# Designing a minibinder for a thioredoxin domain-containing protein from Selaginella moellendorffii

Target: MAIQAATWWGGIQKPDKVELHPITSEEEFDRVLLDCQESNKGAVIEWMALWCRKCIYLKPKLEKLGAEFYPHINFYCVDVNCVPKSLIERASVTKMPTIQLWRNGEKQGEVIGGHQAWLVLDEVRDMLKKKR

Starting binder: EARRIFRESAERAARLWNRLMESEDEEDEELDREYERLLERAAYYALRILGSGEKDPQYRFEQINRFGELIQNGELEELLRIAQ

Structure prediction before any mutation:
Amino acid sequence: MAIQAATWWGGIQKPDKVELHPITSEEEFDRVLLDCQESNKGAVIEWMALWCRKCIYLKPKLEKLGAEFYPHINFYCVDVNCVPKSLIERASVTKMPTIQLWRNGEKQGEVIGGHQAWLVLDEVRDMLKKKR
Amino acid sequence: EARRIFRESAERAARLWNRLMESEDEEDEELDREYERLLERAAYYALRILGSGEKDPQYRFEQINRFGELIQNGELEELLRIAQ
């Protein structure tokens, strides 16, 4: 018999999922990196496009994964068709989906998707635990 | 020969896109991988036809993204015109 009362005592409640905040300009990208640096948080970014079925399928799963790292890592997505080419080049994105961890203004690592979502999520989780 | 391969790859990619859009939101790794493979193949041959810098991974990514957008918008005729 499970008792739920303990989730109401003593602290911040973890959400069931986080939302990937869309970044829609290079100025916003720079602002996100600065904000995360100032609050001592990592930034995870899914680089995606609407024509990329694997990217779309992965998004809600990354939202659930993000709850495991709340509030220490913020999660974002970038539609490569909504930002300048210079930003895509700066991030060195050449395949999709690409999931990157950024910290202190620097790319710390990435996972290139294209295989089963549960494996991709495992790789992301491992990256976040190792680079935390 | 390059024009034939480009056309076939783009047409097959568009058909796979329509099939993927008709499916439930179930992951189909094999079809998704084939769709991406066809986009990459179409981009490779389009770049050869146009005499463009095909060796640059970033430039190849740009073409794959362009083709994907045209297909998602139902603009296969425009896509096929790219390398005529």
């Amino acid at each position: 018999m499970a008792i739920q009362a303990a989730t109401w005592w003593g602290g911040i409640q973890k959400p069931d999922k986080v939302e990937l905040h869309p970044i829609t300009s290079e100025e916003e990208f720079d602002r996100v990196l600065l904000d995360c640096q100032e609050s001592n948080k990592g930034a995870v970014i899914e680089w995606m496009a609407l024509w990329c079925r694997k990217c779309i399928y992965l998004k809600p799963k990354l939202e659930k994964l993000g709850a495991e790292f709340y509030p220490h890592i913020n999660f974002y997505c970038v539609d490569v068709n909504c930002v300048p080419k210079s930003l895509i080049e700066r991030a060195s994105v050449t395949k999709m989906p690409t999931i990157q961890l950024w910290r202190n203004g620097e790319k710390q690592g990435e996972v290139i998707g294209g295989h089963q979502a549960w494996l991709v999520l495992d790789e992301v989780r491992d990256m976040l635990k190792k680079k935390r | 020969e390059a024009r034939r391969i480009f056309r076939e790859s783009a047409e097959r990619a568009a058909r796979l896109w329509n099939r993927l859009m008709e499916s439930e939101d179930e992951e189909d790794e094999e079809l998704d991988r084939e769709y991406e493979r066809l986009l990459e193949r179409a981009a490779y041959y389009a770049l050869r036809i146009l005499g463009s810098g095909e060796k640059d991974p970033q430039y190849r990514f740009e073409q794959i993204n362009r083709f994907g957008e045209l297909i998602q918008n139902g603009e296969l005729e425009e896509l096929l015109r790219i390398a005529q």

Every structure and effect described here comes from computational prediction and evaluation of the interface, not from measurement.

## Q58R/N65D

What happens when two neutral amides in the binder's third helix become charged?

Prediction: The modelled interface deteriorates sharply. In the starting design, our first parent sequence, Q58 hydrogen-bonds to the backbone of target V93, and N65 to target W51 and N81. The candidate has no reliable pose. Aspartate lacks asparagine's side-chain hydrogen-bond donor, which may matter, but either substitution could be responsible.

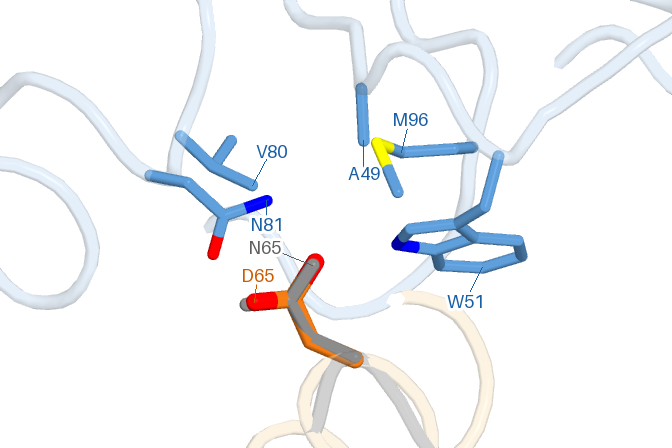
N65D laid onto the parent's pose near target W51 and N81, with the old side chain gray, the new one orange and target residues blue. Here and below, any dashes link polar atoms that lie close in one sampled model; the text counts only contacts that most of the models share.

## L20W/E36D

How does the binder fare with a larger side chain in helix 1 and a shorter acid in helix 2?

Prediction: The modelled interface improves. W20 rests against target R53 as leucine did, offering a broad ring that suits arginine's flat charged group. D36 gives up its salt bridge to target K54, but binder E29 forms one instead and hydrogen-bonds to the backbone of target A117, while binder D32 meets R53. This candidate becomes the parent sequence.

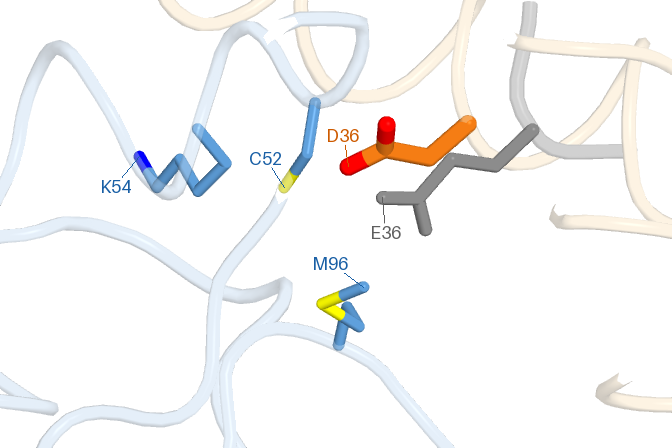
E36D near target C52, K54 and M96.

## G68P/Q72K

Can helix 3 take a proline and a lysine beside target W51?

Prediction: Computed binding goes down steeply, and no dependable pose emerges. In the parent sequence, G68 grazes W51 and Q72 hydrogen-bonds to its backbone. Proline may disrupt the helix, and lysine may be a poor replacement in that bond.

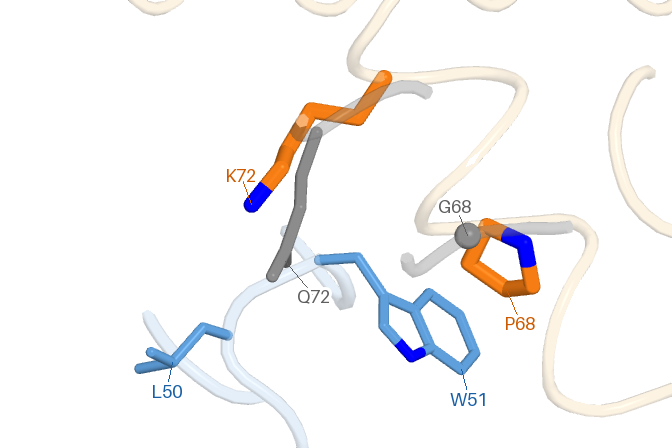
Q72K and G68P laid onto the parent's pose beside target L50 and W51.

## F61S/E69P

What follows from putting serine and proline into helix 3?

Prediction: Predicted binding is weaker. Binder F61 lies against target I88, V93, T94, K95 and M96, a largely nonpolar patch, whereas serine only brushes T94 and K95. P69 touches target W51 and N81 but loses the hydrogen bond to N81. The binder shifts, and its P57 and Q58 lose contacts too.

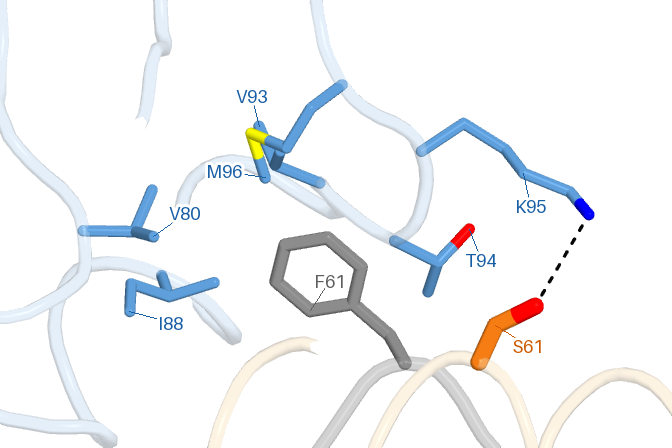
F61S among target V80, I88, V93, T94, K95 and M96.

## E62I/G68Y

Does helix 3 benefit from more hydrophobic surface?

Prediction: The pair is predicted to be very harmful. I62 still touches target K85 but cannot keep glutamate's salt bridge. Y68 leans on target W51, and the pose moves, costing binder E29 its bonds to target K54 and A117. Binder E27 takes over those partners, apparently without making up the loss.

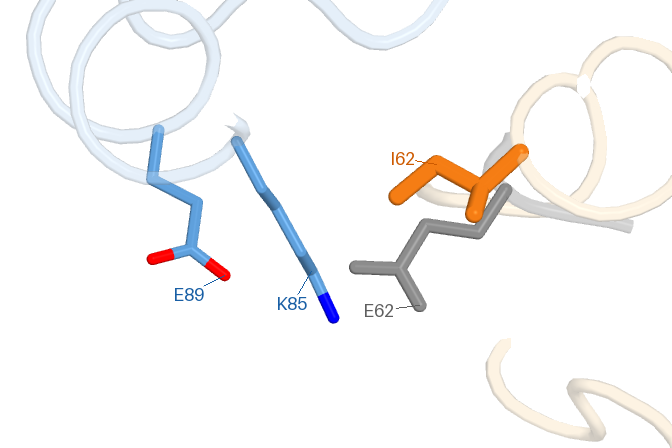
E62I beside target K85 and E89.

## E27K/D32E

What if one binder acid reverses its charge and another grows longer?

Prediction: Computed binding goes down. Loop residue E27 touches target Y57, while K27 finds no lasting partner. In helix 2, E32 reaches Y57 instead of forming aspartate's salt bridge with target R53. Binder E29 also loses its bridge to target K54. This basic stretch of the target seems to favor well-placed acids.

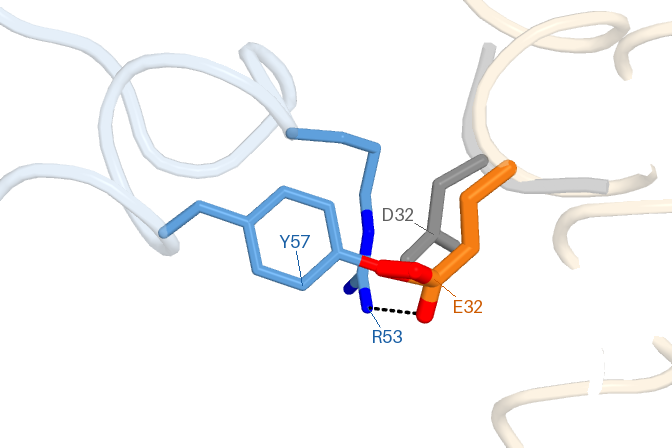
D32E near target R53 and Y57, with the old binder laid onto the new pose.

## E29Q/D32M

Can neutral residues stand in for two acids in helix 2?

Prediction: Predicted binding is far weaker, with no trustworthy pose. In the parent sequence, E29 pairs with target K54 and D32 with target R53. Removing both charges at once plausibly leaves this part of the binder unanchored.

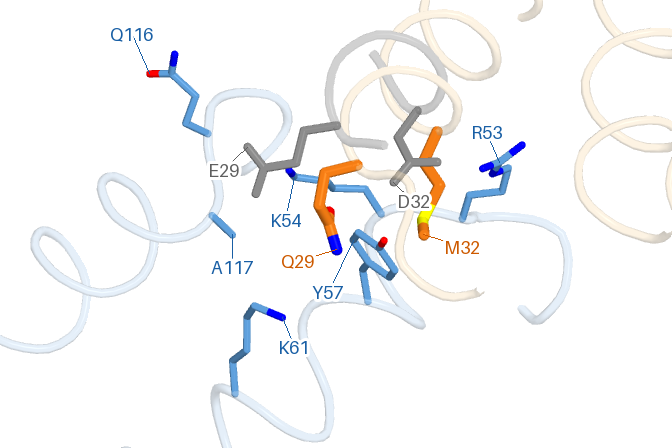
E29Q and D32M laid onto the parent's pose near target R53, K54, Y57 and A117.

## F61E/E69D

How do a new acid and a shortened one fare in helix 3?

Prediction: The modelled interface deteriorates severely, and the binder's placement becomes uncertain. Glutamate would bring a charge to the patch around target I88, V93 and M96 that F61 covers, which is probably costly. The shorter D69 might also miss the hydrogen bond to target N81.

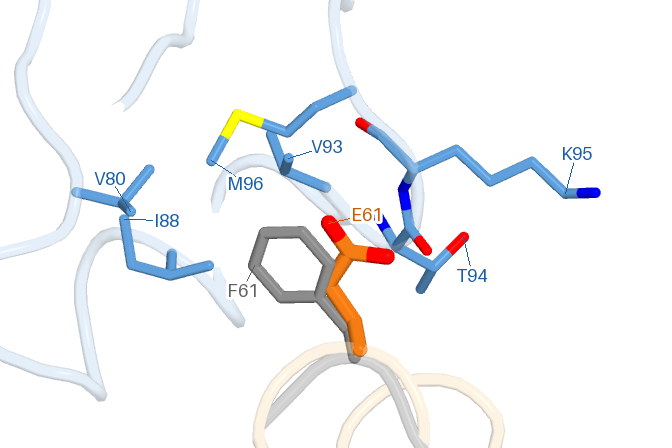
F61E laid onto the parent's pose near target I88, V93 and M96.

## E40D/I64M

Do two conservative substitutions make a difference?

Prediction: Together they are predicted to be harmful. Binder position 40, in helix 2, has no steady target contact with either acid, and M64 in helix 3 sits against target W51 as isoleucine did. The contacts do not explain the decline.

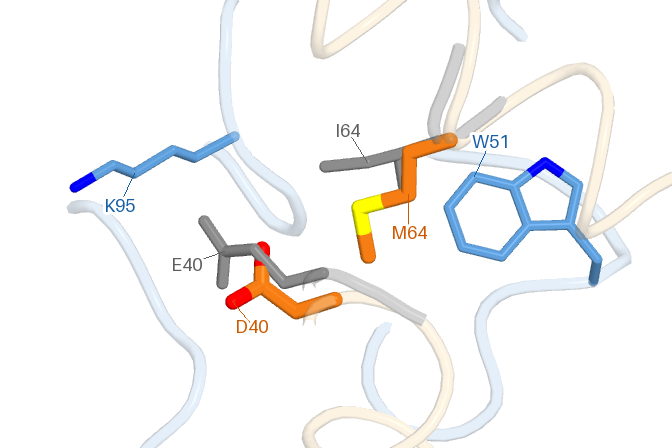
I64M and E40D with target W51 and K95.

## W20E/E69H

What comes of placing an acid opposite target R53 and a histidine near target N81?

Prediction: Predicted binding is weaker. E20 trades tryptophan's broad contact with R53 for a salt bridge. H69 loses the hydrogen bond to N81 and merely skims target W51. Either loss could outweigh the new charge pair.

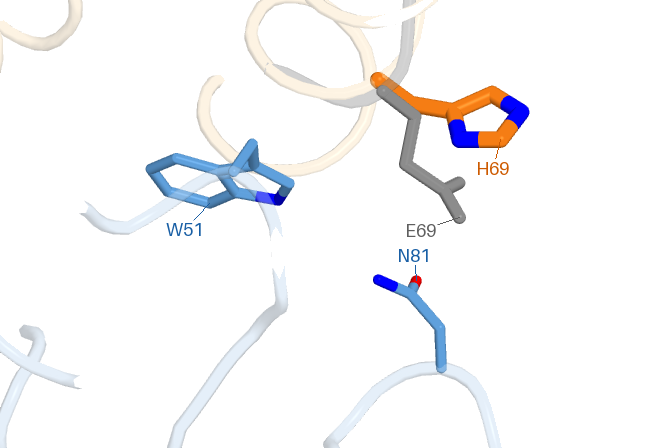
E69H near target W51 and N81.

## P57A/F61L

Will alanine and leucine serve at the beginning of helix 3?

Prediction: Computed binding goes down. A57 keeps proline's contact with target T94. L61 still meets target V93, T94 and K95 but no longer reaches I88 or M96, suggesting that this patch needs size or ring shape as well as hydrophobicity.

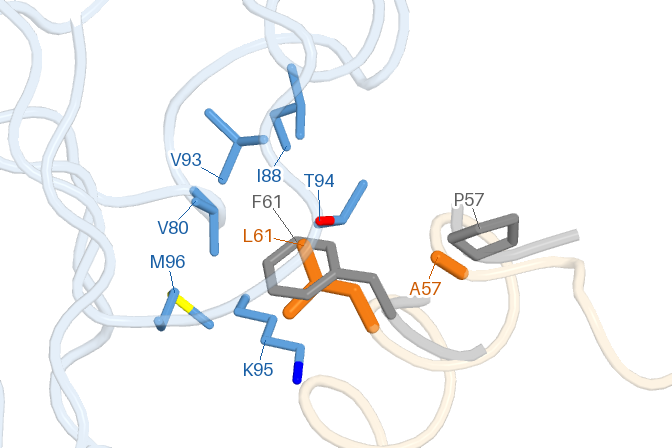
F61L and P57A near target I88, V93, T94, K95 and M96.

## E1S/R3Q

Does neutralizing two residues at the binder's N-terminus matter?

Prediction: The pair is predicted to be helpful. Neither position holds a contact with the target before or after, and binder E29 loses its contact with target Q116, so the interface offers no clear explanation. This candidate is the new parent sequence.

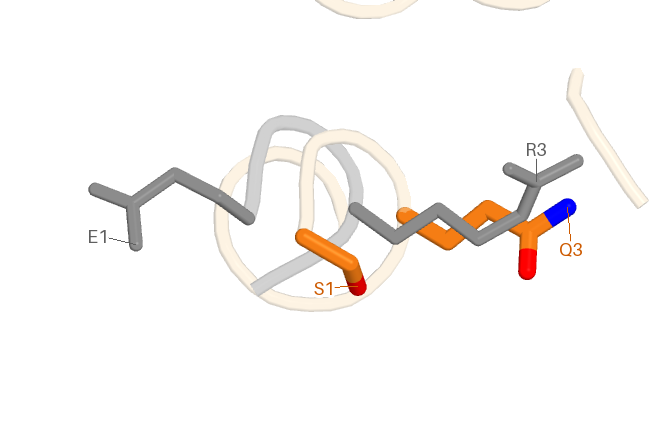
E1S and R3Q, with no target residue close enough to be drawn.

## W20D/Q72F

What if the binder loses a ring in helix 1 and gains one in helix 3?

Prediction: The modelled interface deteriorates. D20 forms a salt bridge with target R53, and F72 lies against target L50 and W51 but gives up the hydrogen bond to W51's backbone. Both candidates with an acid at position 20 fall behind, hinting that tryptophan suits it better, although each carries a second substitution.

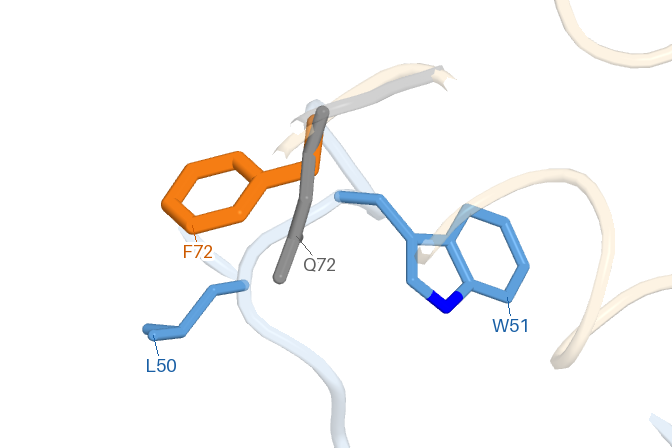
Q72F beside target L50 and W51.

## R33N/E62Q

What do amides do in place of an arginine in helix 2 and a glutamate in helix 3?

Prediction: Computed binding stays about level, and the parent sequence is kept. Binder position 33 touches the target only lightly with either residue. Q62 remains against target K85, losing the salt bridge but also the like-charge pairing with target E89. Those effects may cancel.

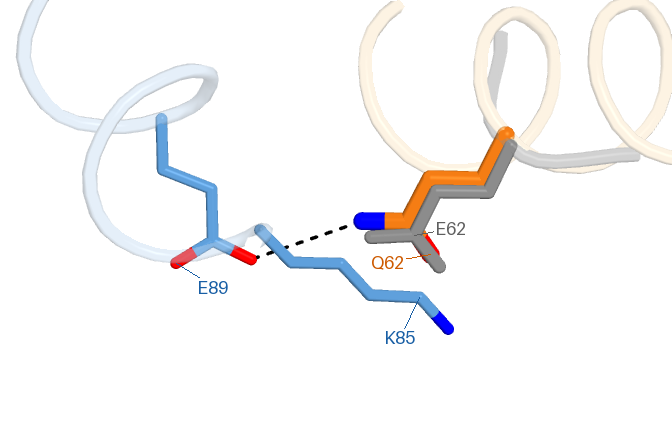
E62Q beside target K85 and E89.

## E29Q/Q72F

How do two substitutions already seen behave in each other's company?

Prediction: They are predicted to be harmless, though not helpful, so the parent sequence stays. Q29 replaces the salt bridge to target K54 with a hydrogen bond, and F72 again meets target L50 and W51. Their earlier setbacks may therefore owe more to D32M and W20D, or to those particular combinations.

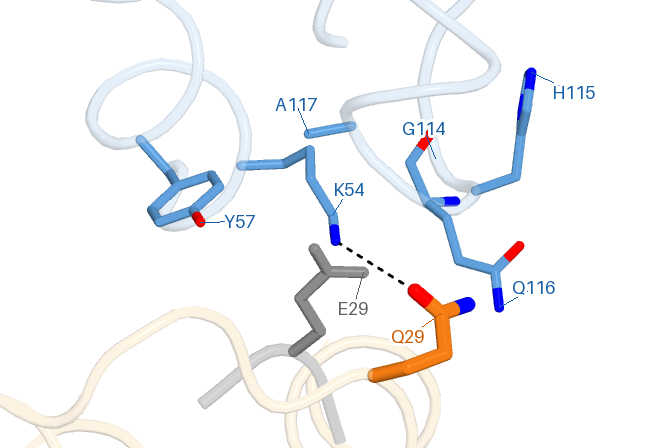
E29Q near target K54, Y57, Q116 and A117.

## R7Q/E69N

What is the effect of an amide in helix 1 and another in helix 3?

Prediction: Predicted binding is stronger. Binder position 7 has no steady target contact either way. N69 preserves the hydrogen bond to target N81, which proline and histidine lost, and can both donate and accept such bonds. Binder E29 regains target Q116, while binder Q72 eases off target W51. Neither substitution can claim the gain alone, and both enter the parent sequence.

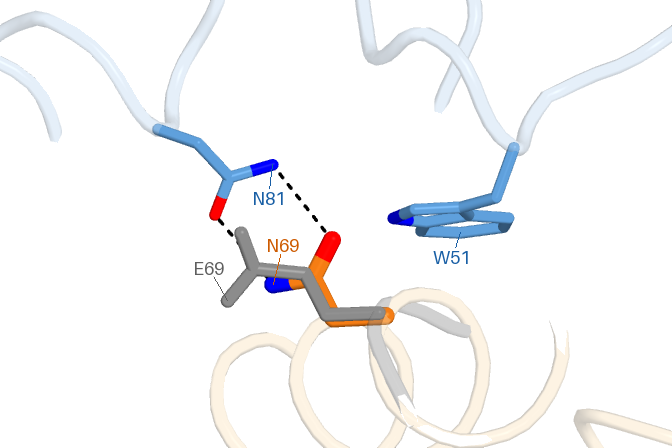
E69N near target W51 and N81.

## E62G/G68Q

Can helix 3 lose a side chain at one position and gain one at another?

Prediction: Computed binding goes down sharply. G62 abandons target K85 and may loosen the helix. Q68 presses against target W51, and binder E29 loses its hydrogen bond to target A117. As with tyrosine earlier, a larger residue at 68 may crowd W51, but both candidates also alter position 62.

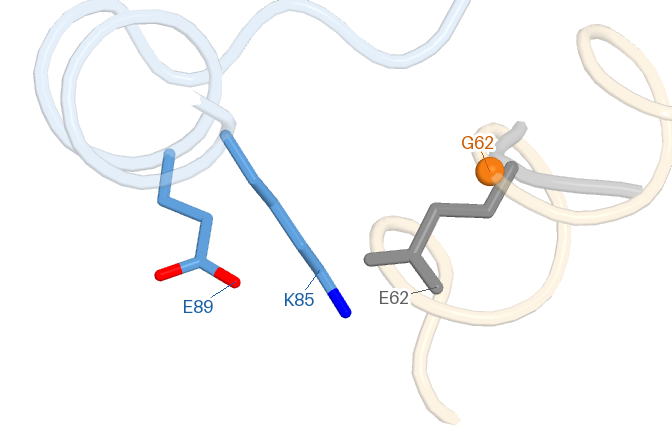
E62G near target K85 and E89.

## Y35R/F61I

What happens when aromatic residues in helices 2 and 3 are replaced together?

Prediction: The modelled interface deteriorates badly, leaving no credible pose. Binder Y35 hydrogen-bonds to the backbone of target W51 and lies against target R53, which could repel an arginine. Isoleucine probably covers less of the target's nonpolar patch than F61 does.

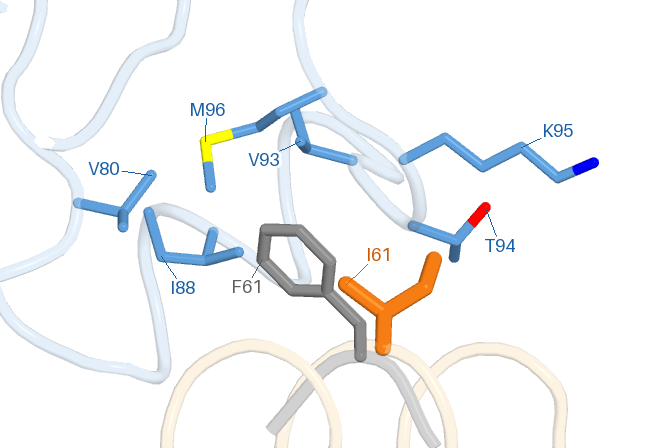
F61I laid onto the parent's pose near target I88, V93 and M96.

## I64T/F67I

How does helix 3 respond to two smaller, branched side chains?

Prediction: The modelled interface improves. T64 stays against target W51, and position 67 has no steady target contact before or after. Elsewhere, binder D25 gains a hydrogen bond to target Y57 and binder E29 a salt bridge to target K54, while binder Q58 loses its bond to target V93. The benefit may be indirect. Both substitutions are carried forward.

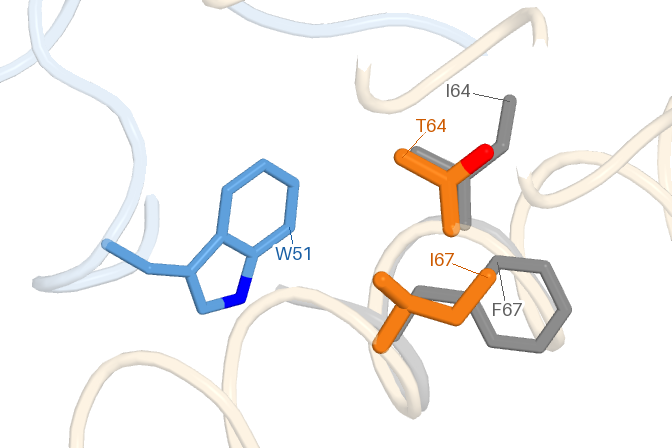
I64T and F67I with target W51.

## The resulting design

That last candidate is the best overall, carrying E1S/R3Q/R7Q/L20W/E36D/I64T/F67I/E69N. Its predicted binding is far stronger than the starting design's, and its interface is modelled with confidence.

Final binder: SAQRIFQESAERAARLWNRWMESEDEEDEELDREYDRLLERAAYYALRILGSGEKDPQYRFEQTNRIGNLIQNGELEELLRIAQ

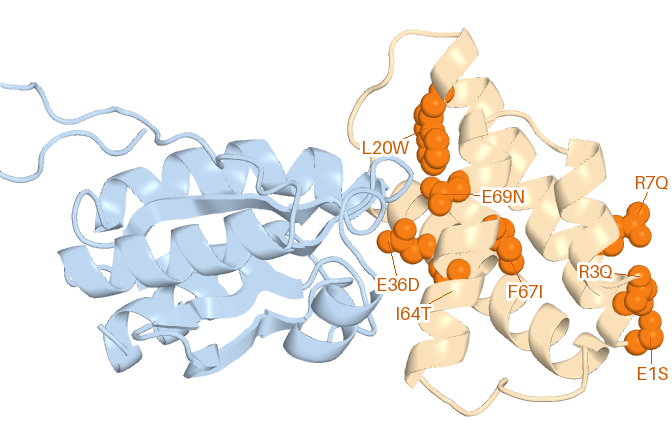
The final complex, with the target pale blue, the binder pale orange and side chains that differ from the start as orange spheres.

## What does this target want from a binder?

The predictions favor a large aromatic side chain at binder position 61, covering target V80, I88 and V93 through M96. Every candidate that replaces this phenylalanine does worse, though always alongside another substitution.

Around target W51, they favor close contact from binder W17, L39 and T64, with hydrogen bonds from Y35 and N65. Binder N65 and N69 also bond to target N81, so amides suit that spot. Position 68 fares best as glycine among the residues tried.

Along the target helix bearing R53, K54, Y57 and K61, the models favor acids at binder positions 25, 27, 29 and 32, with tryptophan at 20 against R53. Glutamine appears tolerable at 29, and also at 62 opposite target K85.

The changes to avoid, according to these predictions, are prolines at 68 or 69, smaller or charged residues at 61, stripping both acids from 29 and 32, and new positive charges facing the basic helix. Because the substitutions come in pairs, each of these preferences remains an inference.